# A minibinder for a protein arginine phosphatase

The starting design is a 93-residue minibinder against the low molecular weight protein arginine phosphatase of Bacillota. All structures and binding effects described here are computed, with none measured.

Target: MPYIIFVCTGNTCRSVMAEAIMRREKDKLACDLEVASAGLAAVEGAGATPHVQSLLAAEGSDVYAHAARNLDENMVRRADLILVMTRQHREWLIEEFPEAAAKTYLLKEYAGIRDGDPDISDPFGGSWEKYRATLEEIKKCITNIVEKLKGGENNGNCPGL

Starting design: MKVVFLQFDDDTPEEVVLKAVEAYKEYDIVVAVNPKNKKSFKLKVKLLKELNKNGVQVEEVDDEENAKYIIEKYKLKPVELGGLLIGVAEIPQ

Predicted structure:
């Protein structure tokens, strides 16, 4: 079963958004897909921020039970694909887990989105409009990735990533 | 939850940032507001690792528009050491 992990710093905003949207959208795939999220410096057990909870609820996704966790060696070993939000995230992750270099990509780059900024910035502490814009950007990325997996070189099957 | 926002830049001494983080360790979240920072990435990683060991959540704001919003909303004020702006907030859980 292919395994995708979304990673940000705290595992309370961006990676939670990406996980929730992918869980919703993966039903369009013919294969089983395991989806998780983690942080590079998470406080274990922290909940998703209130804005993230509200925005995802409006999308039909309930993340009330989300508990932040740090990315660990077992998750890295099991992952087929690791998607990070920023170039700094990728550098940090590879410093900690050099073996992950070949399977770690920026979310926007993996989704094929080239709008001049390869990073998805942290909306934390920002306006509600900033959180909403971040969610919409992540939704575009996930939509593209799901379409890529459906129509890929494996004749629409979900590959072993 | 109690959040502290710390704005620093590439010229801010590491020890100034670490002392500020220690002073606010009772807060639930420390947010590094650094809209221009690519030179001090290793400083951020070092800080984040130390804070994570002590259970302090660290977030990073590197978007210039979001940083301007945060500075205004939370009225970040310079401290006497210069170059470090501090703001505090209580956000509902």
């Amino acid at each position: 079963m292919p395994y995708i992990i979304f990673v940000c710093t705290g595992n309370t905003c961006r990676s939670v958004m990406a996980e929730a949207i992918m869980r919703r959208e993966k039903d369009k795939l013919a294969c089983d897909l395991e989806v998780a999220s983690a942080g590079l410096a998470a406080v274990e057990g922290a909940g998703a921020t209130p804005h993230v909870q509200s925005l995802l609820a409006a999308e039909g996704s309930d993340v009330y039970a989300h508990a932040a966790r740090n990315l660990d060696e077992n998750m890295v070993r099991r992952a087929d694909l690791i998607l990070v939000m920023t170039r700094q995230h990728r550098e940090w992750l590879i410093e900690e887990f050099p073996e992950a270099a070949a399977k770690t990509y920026l979310l926007k780059e993996y989704a094929g989105i080239r709008d001049g900024d390869p990073d998805i910035s942290d909306p934390f502490g920002g306006s509600w409009e900033k959180y909403r814009a971040t969610l919409e950007e992540i939704k575009k990325c996930i939509t593209n990735i799901v379409e890529k997996l459906k129509g890929g070189e494996n004749n629409g099957n979900c590959p072993g990533l | 939850m109690k959040v502290v926002f710390l704005q620093f830049d590439d010229d801010t001494p590491e020890e100034v940032v670490l002392k500020a983080v220690e002073a606010y360790k009772e807060y639930d979240i420390v947010v590094a507001v650094n809209p221009k920072n690519k030179k001090s990435f290793k400083l951020k990683v070092k800080l984040l690792k130390e804070l994570n060991k002590n259970g302090v959540q660290v977030e990073e704001v590197d978007d210039e528009e979001n940083a301007k919003y945060i500075i205004e909303k939370y009225k970040l004020k310079p401290v006497e050491l210069g170059g470090l702006l501090i703001g505090v907030a209580e956000i509902p859980q």

The binder's second helix lays Phe41, Val45 and Leu48 against target Trp92. Its third strand runs past target Thr12 and Asp122, while Ile29 and Val31 of its second strand meet target Phe124. Its third helix rests on the target loop around Gly125.

## The third strand and second helix

The first mutant, V58A, shortens a third-strand valine that only grazes target Thr9 and Ala41. Predicted affinity falls. The alanine lies loosely near target Thr9 and Gly10, and binder Gln57 loses its hydrogen bond to target Thr12, perhaps because the strand settles differently.

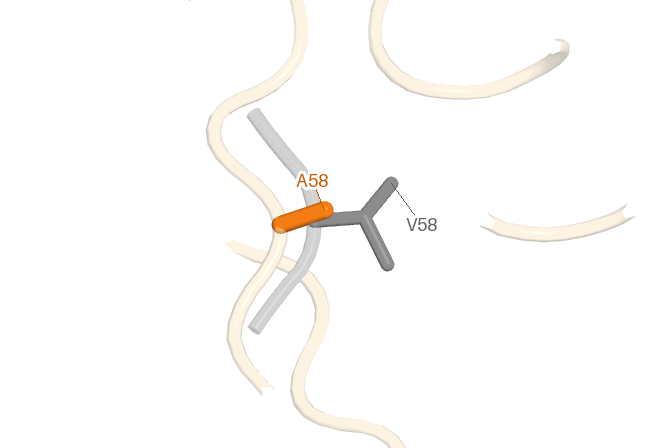
V58A, with no target residue near enough to draw; close-ups show the old side chain in gray, the new one in orange and target residues in blue. The close-ups each come from a single predicted structure, whose polar contacts are dashed; the description keeps to bonds found in a majority of the models.

F41Y adds a hydroxyl to the binder ring that sits against target Gln88, Glu91 and Trp92. The mutant ranks far lower, and no reliable pose emerges. The site may lack either room or a hydrogen-bond partner for the hydroxyl.

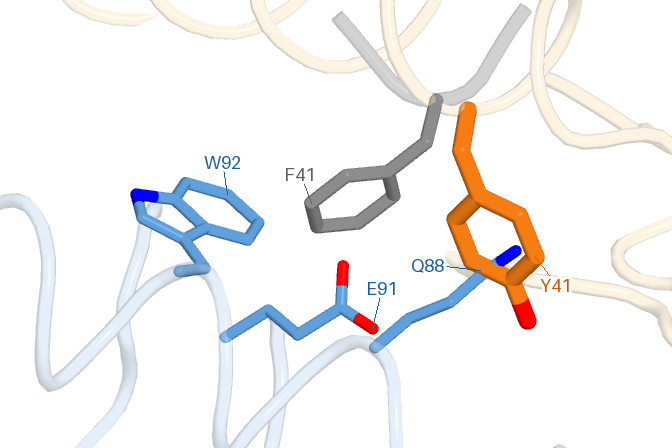
F41Y overlaid on the earlier pose, with target Gln88, Glu91 and Trp92.

Further along the helix, Asn52 touches target Ala41 and hydrogen-bonds to the backbone of target Ala42. N52Y scores below the running best. Tyrosine keeps only the Ala41 contact, and binder Ile29 and Val31 give way to Val30 at target Phe124, suggesting that the bulky ring displaces the binder.

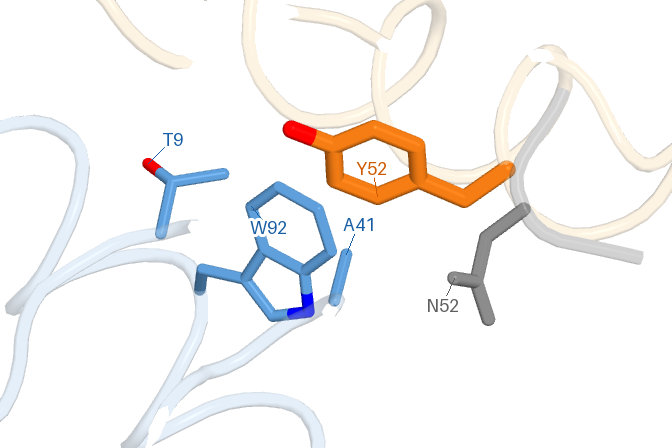
N52Y with target Thr9, Ala41 and Trp92, the old binder overlaid on the new pose.

I29N+F41L+V58I+I70T alters the binder residues touching target Phe124, Trp92 and Gly125, along with the lightly engaged Val58. Predicted affinity decreases sharply, and the binder cannot be placed with confidence. Weakening several hydrophobic contacts at once is a plausible cause, though no one replacement can be blamed.

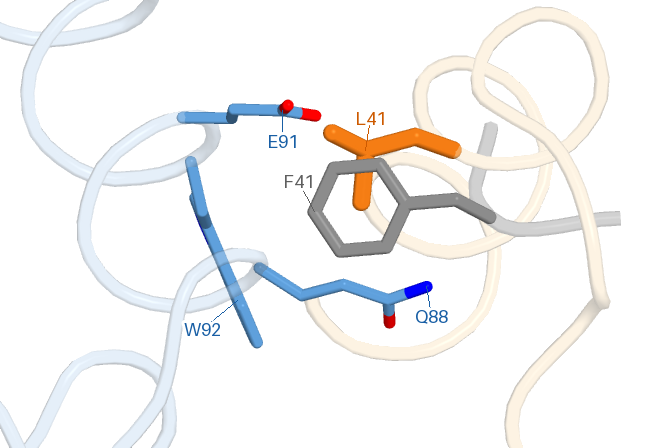
F41L with target Gln88, Glu91 and Trp92.

## The third helix and the Phe124 loop

Y69R replaces a third-helix ring lying on target Gly126 and Ser127. It is expected to reduce affinity. Arginine only skims the loop, and binder Gln57 and Glu59 lose their hydrogen bonds to target Thr12. A flat ring probably covers this glycine-rich surface better than a flexible, charged chain.

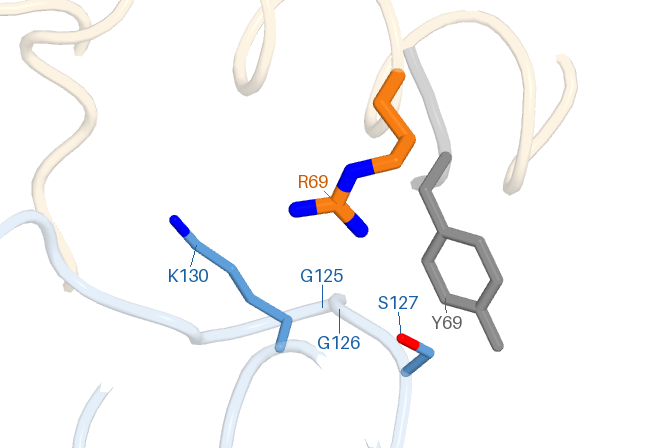
Y69R with target Gly125, Gly126, Ser127 and Lys130.

In N37E+N66Q+I70L+Q93A, binder Asn37 and Gln93 start with little or no contact, Asn66 touches target Lys130 and bonds to the Asp122 backbone, and Ile70 rests on target Gly125. The ranking is essentially unchanged, so the starting design stays. Gln66 bonds to the target backbone from Asp122 to Phe124, and Leu70 keeps the Gly125 contact. Lost hydrogen bonds to target Thr12 may offset any gain.

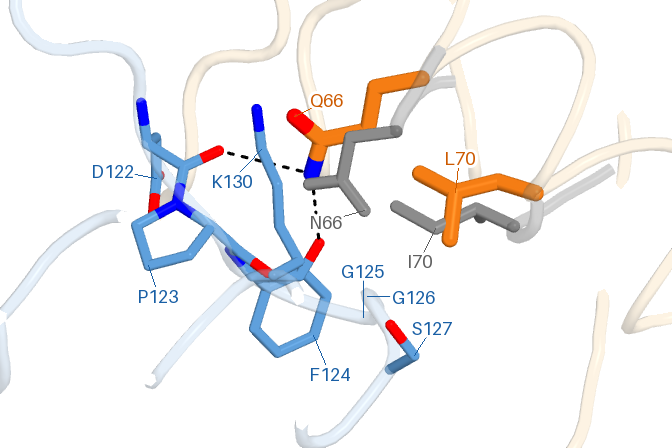
N66Q+I70L with the target loop from Asp122 to Ser127, and Lys130.

I29W+N52H+E59Y+D63Q puts rings at binder positions 29 and 59, both against target Phe124, and at 52, beside target Ala41. It also removes Asp63's salt bridge to target Lys130. This mutant scores far below the running best and has no dependable pose. Crowding is a likely cause, but the replacements cannot be separated.

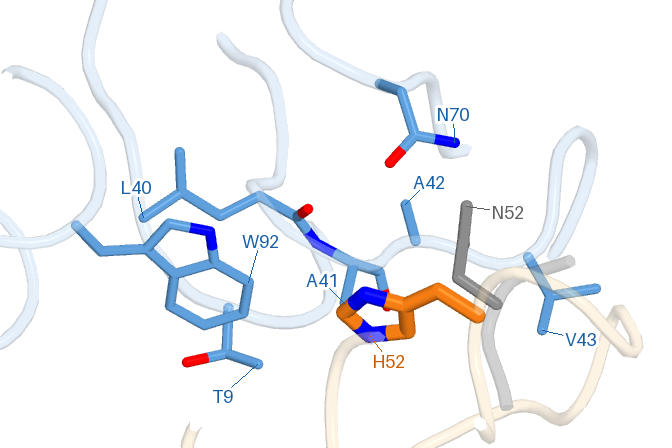
N52H overlaid on the earlier pose, with target Leu40, Ala41, Ala42 and Val43.

L48M+E59F+E60V+Y74G changes binder Leu48 on target Trp92, Glu59 at target Thr12 and Phe124, Glu60 with its backbone bond to target Asp122, and Tyr74 near target Gly125. Predicted affinity falls, and the pose is uncertain. Hydrophobic side chains may suit the strand's partly polar surroundings poorly, and glycine may loosen the third helix.

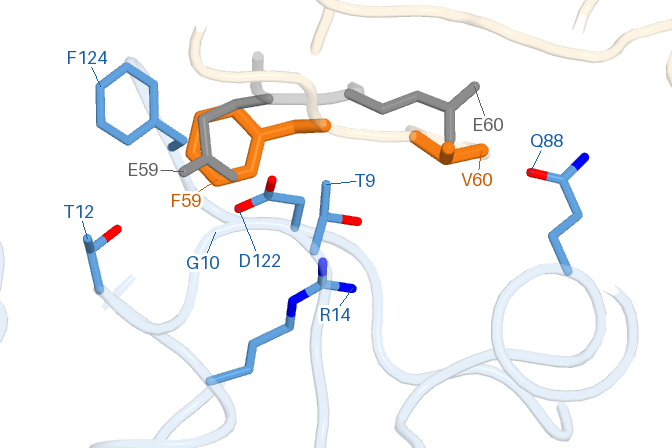
E59F+E60V overlaid on the earlier pose, with target Thr12, Arg14, Asp122 and Phe124.

## The faces toward Ala41 and Gln88

N52S shortens the binder asparagine that touches target Ala41 and bonds to the Ala42 backbone. The mutant ranks higher and becomes the running best. Serine keeps the Ala41 contact without that bond. Binder Asn66 gains a hydrogen bond to the target Phe124 backbone, while Gln57 and Glu59 lose theirs to target Thr12. Since serine and tyrosine both give up the Ala42 bond, size seems the likelier explanation for their different results.

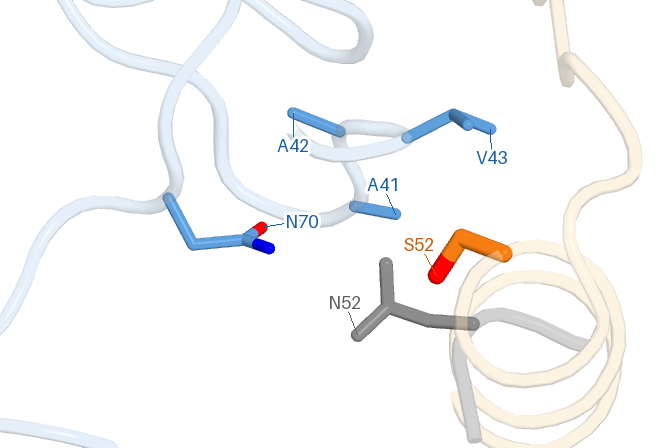
N52S with target Ala41, Ala42 and Val43.

In this background, second-helix Lys44 hydrogen-bonds to target Gln88. K44M leaves predicted affinity about level and is not kept. Methionine finds no lasting contact, and binder Asn66 loses its new bond. Fresh hydrogen bonds from binder Lys49 to the target Leu40 backbone and from binder Glu60 to target His89 may compensate.

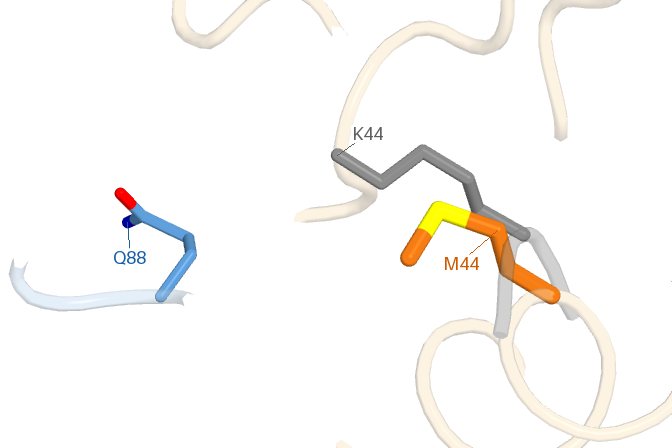
K44M with target Gln88.

K44M+V58A+I70L+A89V again replaces that lysine, together with binder Val58 near target Thr9, Ile70 on target Gly125 and the noncontacting Ala89. Predicted affinity rises, and all four replacements are carried forward. Met44 and Val89 make no lasting contact, Ala58 stays loosely engaged, and Leu70 still covers Gly125. Binder Glu60 gains a salt bridge to target Arg14 and a hydrogen bond to target His89, which may account for the improvement. No single replacement earns the credit: alone, K44M is neutral and V58A is unfavorable in the starting design.

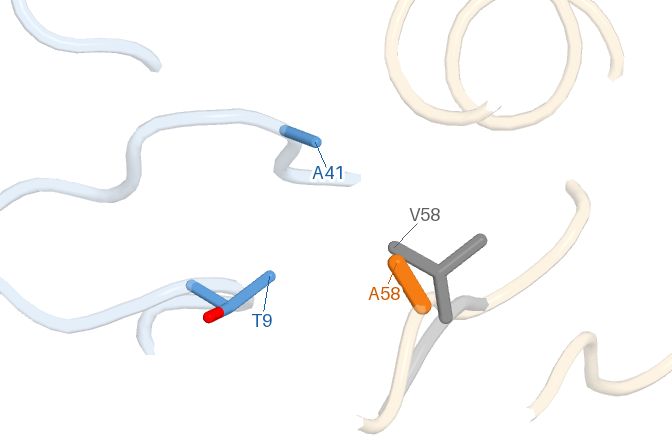
V58A with target Thr9 and Ala41.

## The acidic strand and an outlying loop

Binder Glu59 now lies against target Phe124 and the like-charged Asp122. With E59D, predicted affinity decreases. Aspartate keeps those contacts, but binder Glu60 loses its backbone bond to Asp122 and brings its own charge close to that residue. The shorter side chain may shift the strand into a more repulsive position.

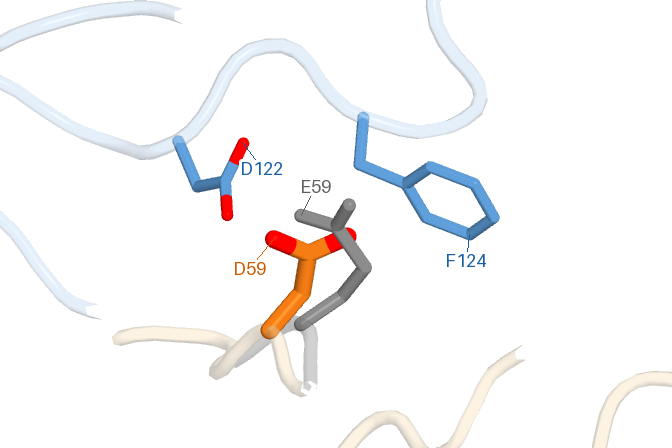
E59D with target Asp122 and Phe124.

P13K replaces a binder loop proline that has no persistent contact with the target. It scores above the running best and is carried forward. The lysine also stays clear of the target, so the contacts do not explain the gain.

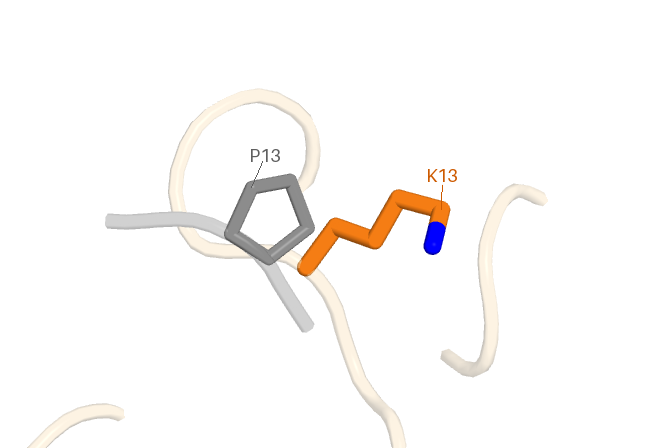
P13K, with no target residue near enough to draw.

## Both ends of the second helix

S52Y enlarges the binder serine resting on target Ala41. This is expected to reduce affinity greatly, and no trustworthy pose results. As with N52Y, the ring appears too large for the site.

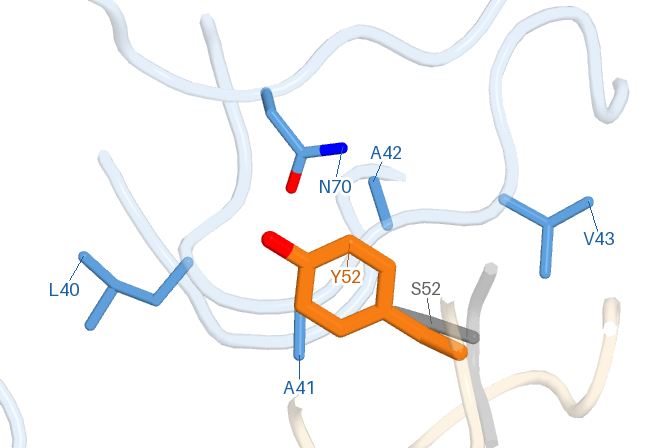
S52Y with target Leu40, Ala41, Ala42 and Val43.

N34K+S52Y+E59V+N66S combines that replacement with changes to binder Asn34, hydrogen-bonded to target Gln88, Glu59, against target Asp122 and Phe124, and Asn66, now only brushing target Lys130. The mutant ranks far lower, with its placement unresolved. Tyr52 alone could explain this, so little is learned about the other replacements.

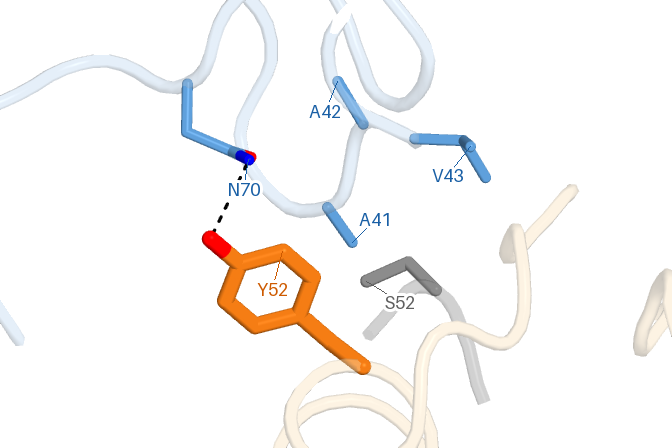
S52Y with target Ala41, Ala42 and Val43.

K38I+F41Q+E59V+K77V replaces binder Lys38, salt-bridged to target Glu91, Phe41 on target Gln88, Glu91 and Trp92, Glu59 beside target Asp122, and the noncontacting Lys77. Predicted affinity falls. Ile38 loses the salt bridge and Gln41 scarcely reaches Glu91. Val59 keeps its contacts without the charge conflict, but binder Glu60 loses its links to target Arg14 and the Asp122 backbone. Together these losses probably outweigh any relief from repulsion.

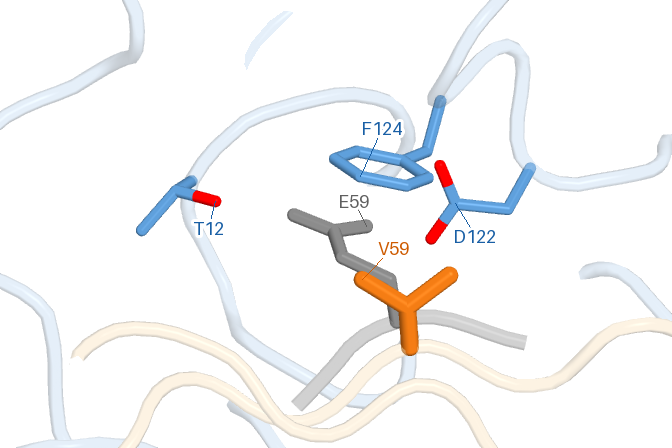
E59V with target Thr12, Asp122 and Phe124.

## What the target wants

The best design overall carries P13K+K44M+N52S+V58A+I70L+A89V. It ranks far higher than the start, and its interface is modelled with confidence.

Final design: MKVVFLQFDDDTKEEVVLKAVEAYKEYDIVVAVNPKNKKSFKLMVKLLKELSKNGVQAEEVDDEENAKYLIEKYKLKPVELGGLLIGVVEIPQ

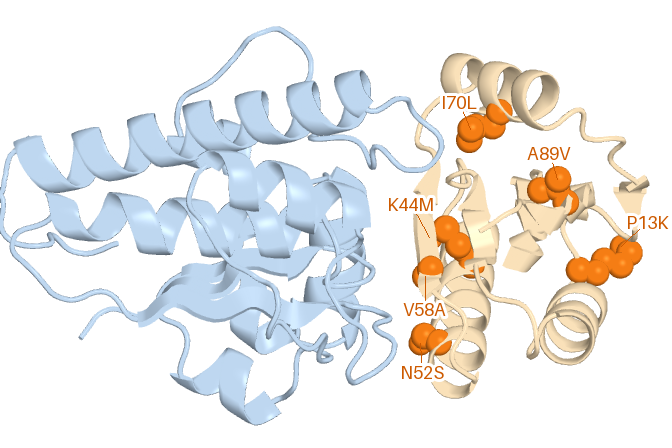
The final complex, with the target in pale blue, the binder in pale orange and side chains that differ from the start as orange spheres.

The predictions favor a hydrophobic helix face over target Trp92, formed by binder Phe41, Val45 and Leu48, with phenylalanine preferred to tyrosine at 41. Around it, binder Lys38, Lys42 and Lys49 pair with target Glu91, Glu95 and Glu96. Binder position 52 does best with a small residue, serine, against target Ala41.

On the other side, binder Ile29 and Val31 cover target Phe124, and Leu70 covers target Gly125. Tyrosine is preferred to arginine at binder position 69, and glutamate to aspartate at 59. Binder Glu60 anchors the strand in the final model, reaching target Thr9, Arg14, His89 and the Asp122 backbone, although it is never replaced alone. The hydrogen bonds to target Thr12 appear dispensable.

The predictions argue against a bulky ring at binder position 52, against stripping several hydrophobic contacts at once, and against changes that pull Glu60 from its partners.